# Nanobody substitutions at a polar site on ribosomal protein bL17

A surface rich in amides and charged groups is already well served by water, so a binder has to replace the hydrogen bonds it displaces and make good use of whatever nonpolar surface is available. This site on bacterial large ribosomal subunit protein bL17 poses that problem. Its helices and loops mix asparagine, glutamine, glutamate and lysine with a few nonpolar side chains.

Target sequence: MRHKKLKGKLGRNSSHRSSLLANLSISLITHKKIETTHTKAKEVRKYVEKLVTIAKNNNLQAQREVQKVIRNKKASKVLFEEISPKYLERNGGYTRIVKTGFRKGDAASLAIIEFVE

Starting nanobody (VHH) sequence: EVQLLESGGGEVQPGGSLRLSCAASGFTLGLYTMSWYRQAPGKQREWVSTILYAGATLYAESVKGRFTISRDNAKNTLYLQMSSLRAEDTAVYYCAKLIPGNRRIYRPEAYDYWGQGTLVTVKP

A model of the two together, with the target as the first chain:
Amino acid sequence: MRHKKLKGKLGRNSSHRSSLLANLSISLITHKKIETTHTKAKEVRKYVEKLVTIAKNNNLQAQREVQKVIRNKKASKVLFEEISPKYLERNGGYTRIVKTGFRKGDAASLAIIEFVE
Amino acid sequence: EVQLLESGGGEVQPGGSLRLSCAASGFTLGLYTMSWYRQAPGKQREWVSTILYAGATLYAESVKGRFTISRDNAKNTLYLQMSSLRAEDTAVYYCAKLIPGNRRIYRPEAYDYWGQGTLVTVKP
Repeated sequence: MRHKKLKGKLGRNSSHRSSLLANLSISLITHKKIETTHTKAKEVRKYVEKLVTIAKNNNLQAQREVQKVIRNKKASKVLFEEISPKYLERNGGYTRIVKTGFRKGDAASLAIIEFVE
Repeated sequence: EVQLLESGGGEVQPGGSLRLSCAASGFTLGLYTMSWYRQAPGKQREWVSTILYAGATLYAESVKGRFTISRDNAKNTLYLQMSSLRAEDTAVYYCAKLIPGNRRIYRPEAYDYWGQGTLVTVKP
């Protein structure tokens, strides 16, 4: 079975969405907790938990793989030095999402996503 | 080829300090996750501390605040600074190199190379 990490040249939207997810993921990694819409929190969770799983390997290959996804040296350092070491013996479940209310205007459901202790 | 050589063990009074060294040859120490383990007489080898490839340091609860793991890449050497030593710290101390990509740092079988050990004795 081949990896599903095929190239993302499926069109214009995949570049914009990748940047959005990367920026939100950098913010979550750096601050350990962010508030966003519930929909975006669920997308960021999948993205960030995959990054944590890669970083748990804690070798040069893992560092290169993370750098391809997030191009932020500070966030990468935090991921490897502060976040992934906490979860070495856990498989998944590194974050939780808590709904916090609704945004005025468009009534979007809001949530906090954060790393579990 | 790959060799790990511990030194710095000895006898010390309770509350005293020692610094253990582990000289590595045949590989670049700073590119790997490295650990200290110890084995008291009649006991299984016990995890003490790890420095991960990316630099994070981890400690067994029994040594937190008293022991500090570090490395000097220019000297290709791993260190364990031990302070506030207690009788229960008496053991042979080993350094070990983690198999790349292995996540099970608390399991001795995750390590492919071990030193011969250095004895630390904390007097009663």

All structures and binding outcomes here are computed predictions, not measurements. Each variant is made from and compared with the parent, meaning the best design so far. Residues are numbered sequentially along each chain, not by an antibody scheme.

## CDR3 around target N57

With G101Y, predicted binding weakens. G101, in the binder's CDR3, only grazes target N57 and N59, and the tyrosine variant cannot be placed reliably on the target. The ring may lack room, or the loop may need a backbone shape that glycine allows.

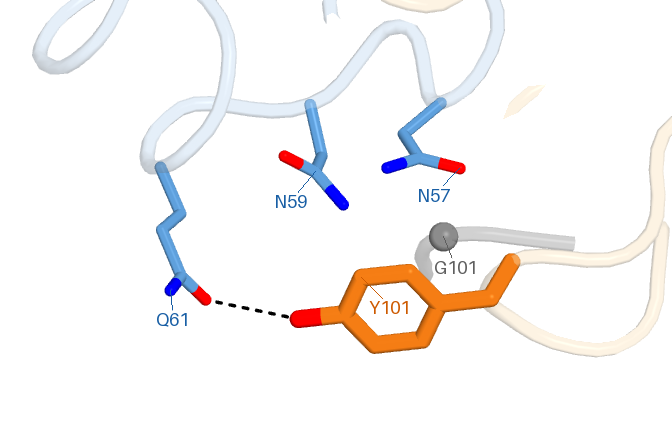
G101Y near target N57, N59 and Q61, with the old side chain in gray, the new one in orange and target residues in blue. Throughout, dashed lines are the polar contacts of just the one model drawn; the text goes by what most predictions agree on, which may be fewer bonds.

In terms of predicted binding, R103W is a large step backward from the parent. The CDR3 arginine hydrogen bonds to the backbone of target T53 and to target N57, and it lies against target K56 despite their shared positive charge. No dependable binding geometry emerges with tryptophan, whose rigid ring probably cannot reproduce the reach and multiple donor groups of arginine.

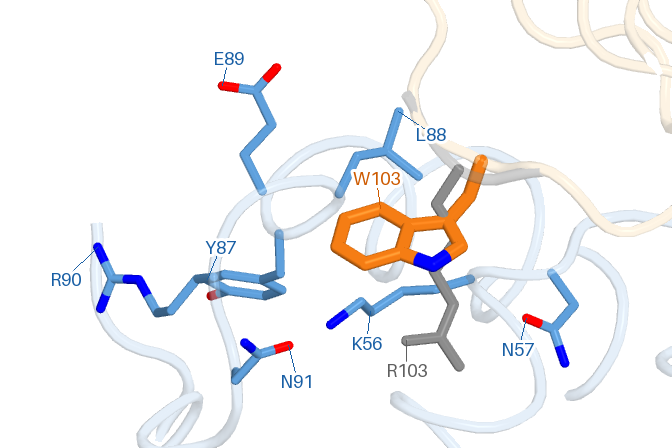
R103W laid onto the parent's pose, with target residues including K56, N57 and L88.

## The CDR2 face and the CDR3 contact with target L88

Given A56N, binding is expected to be greatly diminished. A56 in CDR2 rests its methyl group against target E81, while the asparagine variant has no well-defined position on the target. A larger, polar group may crowd this spot or shed water without finding a hydrogen bond partner.

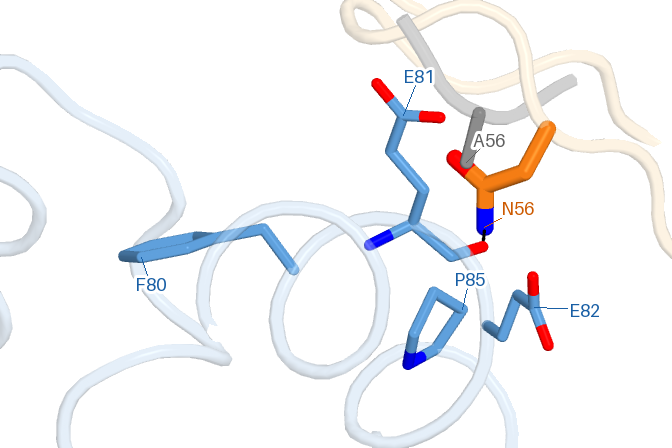
A56N beside target F80, E81, E82 and P85.

Once Y53L is introduced, the nanobody is predicted to bind far more loosely. Y53 in CDR2 lies against target N58, N59, L60 and Q63, hydrogen bonds to Q63, and bonds to N58 through its own backbone. The complex becomes uncertain with leucine, which suggests that hydrophobicity alone cannot stand in for tyrosine.

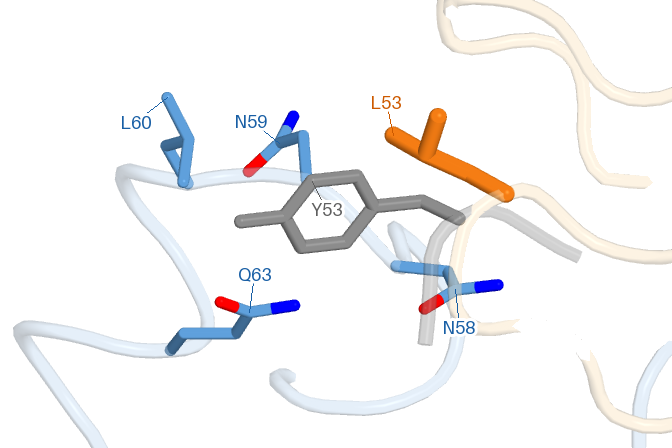
Y53L with target N58, N59, L60 and Q63.

With L52H, the modelled association deteriorates sharply. L52 in CDR2 touches both target N58 and P85, spanning the two stretches of chain that form the site. The histidine variant finds no convincing fit, perhaps because a flat, polar ring is a poor match for the space beside the proline.

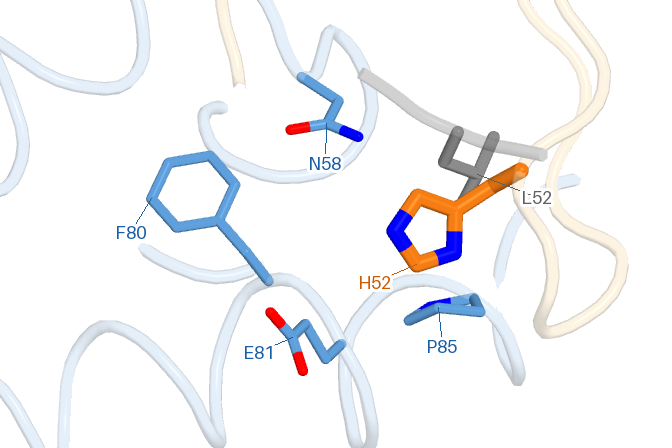
L52H among target N58, F80, E81 and P85.

A54F underperforms the parent in predicted binding. A54 in CDR2 sits against target F80 and makes a backbone hydrogen bond to target N58. Two phenyl rings can pack well together, but this variant's placement is unresolved. The likely difficulty is that a backbone held so close to the target leaves little space for a ring.

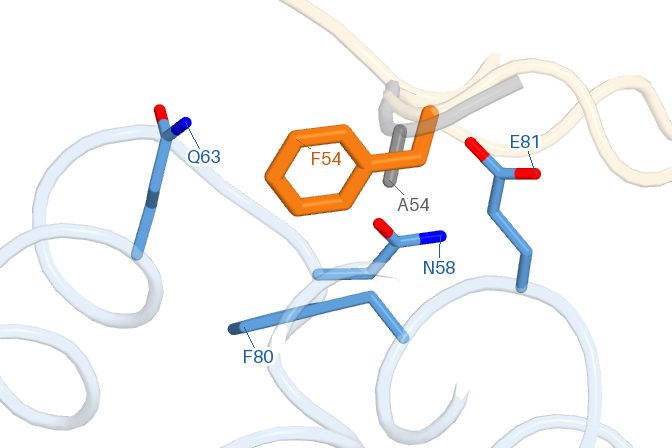
A54F with target N58, Q63, F80 and E81.

With I105Y, computed binding weakens greatly. I105 in CDR3 makes an aliphatic contact with target L88, and the tyrosine variant yields no trustworthy complex. Either the ring's bulk or its polar hydroxyl could be responsible, and this substitution alone does not separate them.

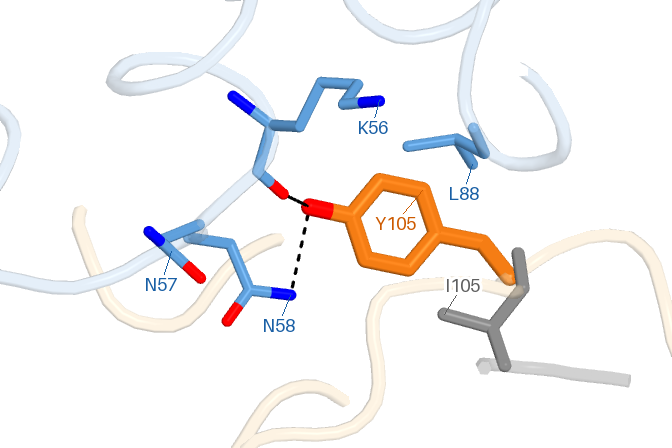
I105Y near target K56, N57, N58 and L88.

For predicted binding, Y53S is a major step down from the parent. Serine retains a hydroxyl but gives up the ring that covers target N58, N59, L60 and Q63, and the binder's orientation becomes unclear. The short side chain is probably unable to fill that space or reach Q63.

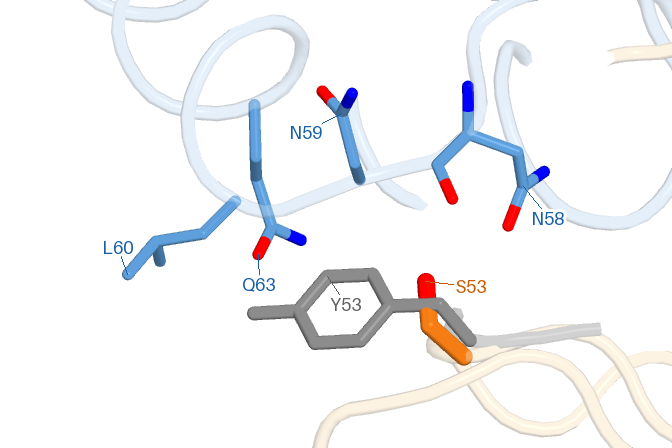
Y53S laid onto the parent's pose, with target N58, N59, L60 and Q63.

## The three CDRs around target N58 and L88

Given T33S, binding is expected to be much improved. Both threonine and serine at this CDR1 position only brush target N58, so the contacts do not explain the gain. Removing a methyl group may let neighbouring binder residues settle more comfortably. T33S is carried forward in the new parent.

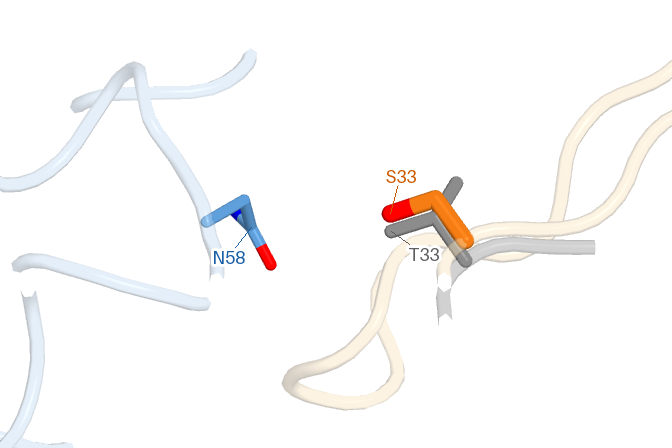
T33S beside target N58.

Once Y53F is introduced, the nanobody is predicted to bind about as before. Phenylalanine preserves the packing against target N58, N59, L60 and Q63 and the backbone hydrogen bond to N58, losing only the hydrogen bond to Q63. The ring therefore appears to matter more than the hydroxyl. With no clear gain, the parent keeps tyrosine.

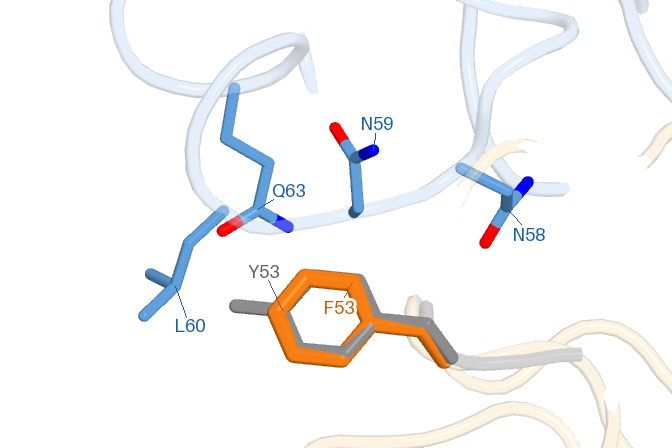
Y53F against target N58, N59, L60 and Q63.

With I105F, the modelled association deteriorates severely. The parent's isoleucine meets target L88, whereas the phenylalanine variant cannot be positioned with any certainty. Since tyrosine also fares badly here, the problem is probably the size and shape of the ring, with or without a hydroxyl.

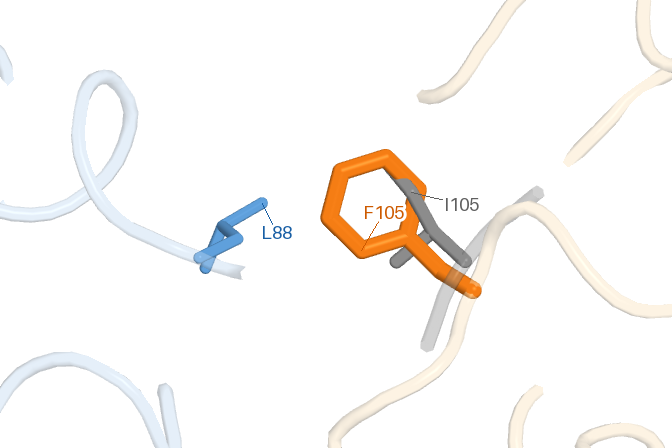
I105F laid onto the parent's pose, beside target L88.

Y53Q falls far short of the parent in predicted binding. Glutamine could in principle hydrogen bond with the amides of target N58, N59 and Q63, but no reliable arrangement replaces the tyrosine's contacts. Polar as it is, this patch seems to prefer a broad, rigid face to a flexible amide.

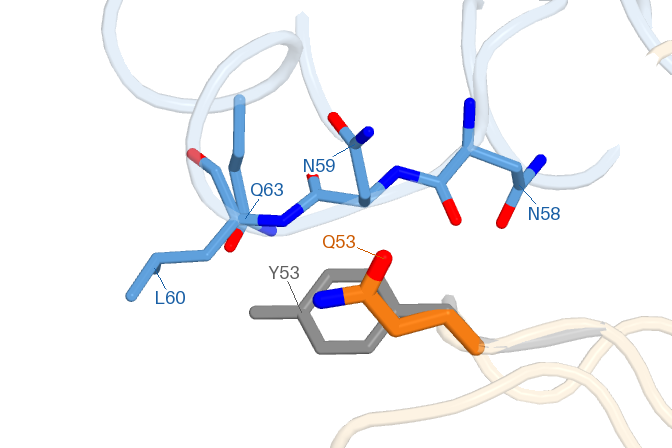
Y53Q laid onto the parent's pose, with target N58, N59, L60 and Q63.

## CDR3 along target T53 to N59

With P100D, predicted binding improves. P100 in CDR3 makes only glancing contact with target N59, while aspartate both packs against that residue and hydrogen bonds to it. A carboxylate is a good acceptor for an asparagine's amide, which plausibly accounts for the gain, although releasing proline's backbone constraint may contribute. P100D joins T33S in the parent.

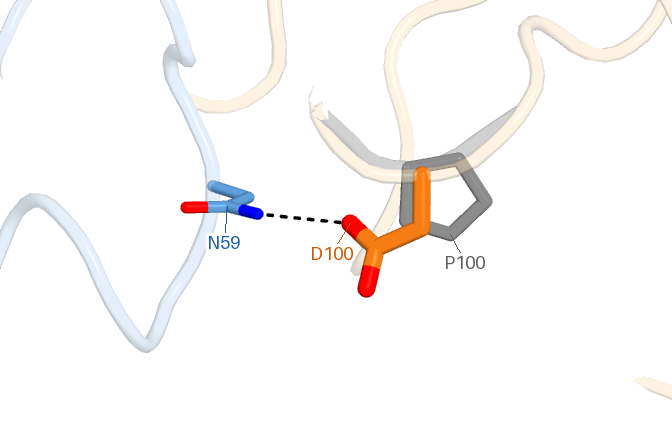
P100D beside target N59.

In terms of computed binding, R103D is a large step backward from the parent. A negative charge might seem a better neighbour for target K56, yet the aspartate variant has no credible docked arrangement. It is probably too short to replace arginine's hydrogen bonds to target T53 and N57 or its packing along K56 and N57. Together with R103W, this suggests that those contacts outweigh the charge repulsion.

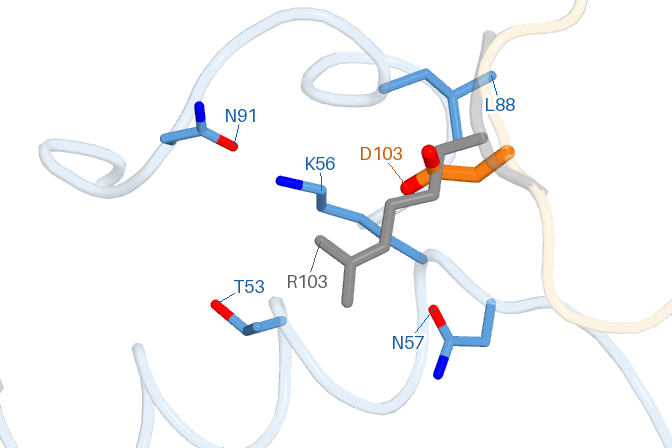
R103D laid onto the parent's pose, with target T53, K56, N57, L88 and N91.

## CDR2 and CDR3 against the target's loops

Given L58W, binding is expected to be strongly diminished. The binder's L58, in CDR2, rests on target P85, and tryptophan keeps that contact while also reaching target K86. The contacts do not account for the loss, though the larger ring may strain the fit of CDR2.

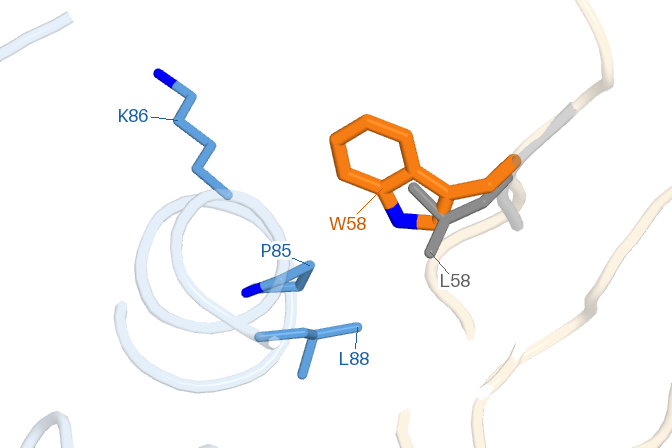
L58W near target P85, K86 and L88.

Once Y106R is introduced, the nanobody is predicted to bind more tightly. Y106 in CDR3 simply leans on target E89, whereas arginine forms a salt bridge with it. Giving the glutamate an oppositely charged partner is the likely source of the gain. Y106R is carried forward with T33S and P100D.

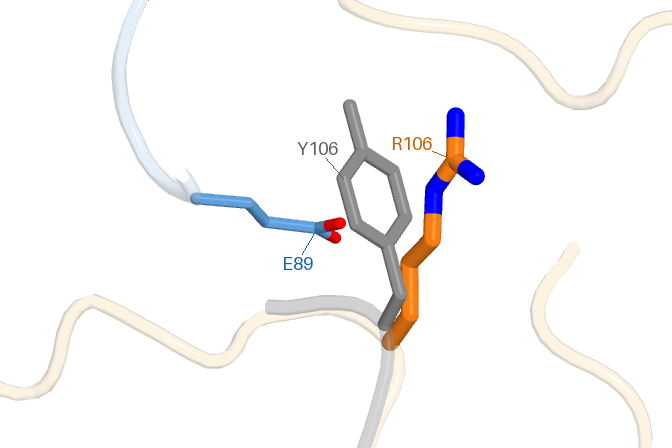
Y106R beside target E89.

With Y53L, now made on this parent, the modelled association deteriorates. Of the tyrosine's contacts with target N58, N59, L60 and Q63, leucine retains only the packing against N59. The binder's neighbouring A54 also loses its backbone hydrogen bond to target N58, although its R103 gains packing against target N57. The ring thus seems to help hold the CDR2 backbone in place, which would also fit the earlier leucine, serine and glutamine results.

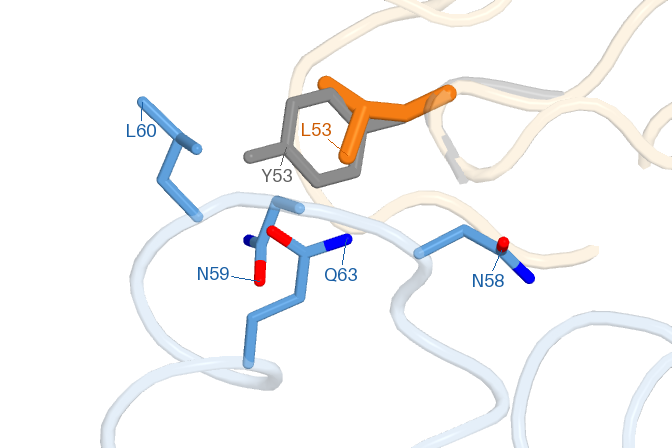
Y53L with target N58, N59, L60 and Q63.

## The whole interface

The best design overall is T33S+P100D+Y106R. It is predicted to bind far better than the starting nanobody, and its interface is modelled with confidence.

Final sequence: EVQLLESGGGEVQPGGSLRLSCAASGFTLGLYSMSWYRQAPGKQREWVSTILYAGATLYAESVKGRFTISRDNAKNTLYLQMSSLRAEDTAVYYCAKLIDGNRRIRRPEAYDYWGQGTLVTVKP

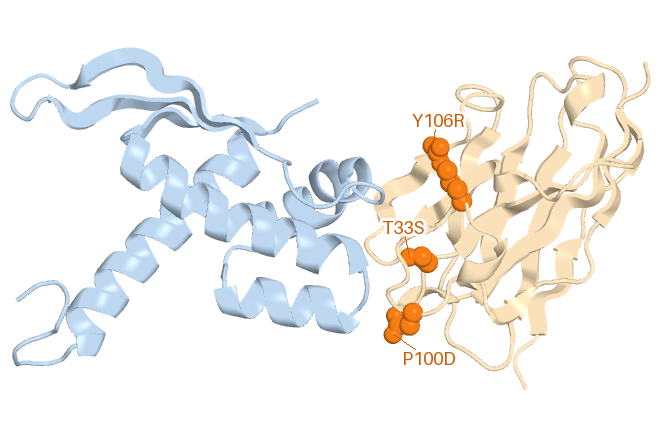
The final complex, with the target in pale blue, the binder in pale orange and the side chains of T33S+P100D+Y106R as orange spheres.

The predictions favor a closely fitted CDR2 built around an aromatic ring at binder position 53. Tyrosine or phenylalanine there covers target N58, N59, L60 and Q63, while the backbone at positions 53 and 54 hydrogen bonds to target N58. The preferred residues around the ring are aliphatic: leucines at 52 and 58 against target P85, and alanines at 54 and 56 against target F80 and E81. In CDR1, serine is strongly favored over threonine at 33, for reasons the contacts leave open.

In CDR3, the predictions favor polar groups with specific partners. Aspartate at 100 pairs with target N59, arginine at 103 reaches target N57 and the T53 backbone, and arginine at 106 pairs with target E89. Glycine at 101 and isoleucine at 105, the latter against target L88, are preferred over the replacements tried.

The substitutions to avoid, on these predictions, are aromatic bulk at binder positions 54, 58, 101 and 105, histidine at 52, asparagine at 56, loss of the ring at 53, and tryptophan or aspartate in place of R103. This target appears to reward side chains that fit the available space and reach a suitable partner more than it rewards added size.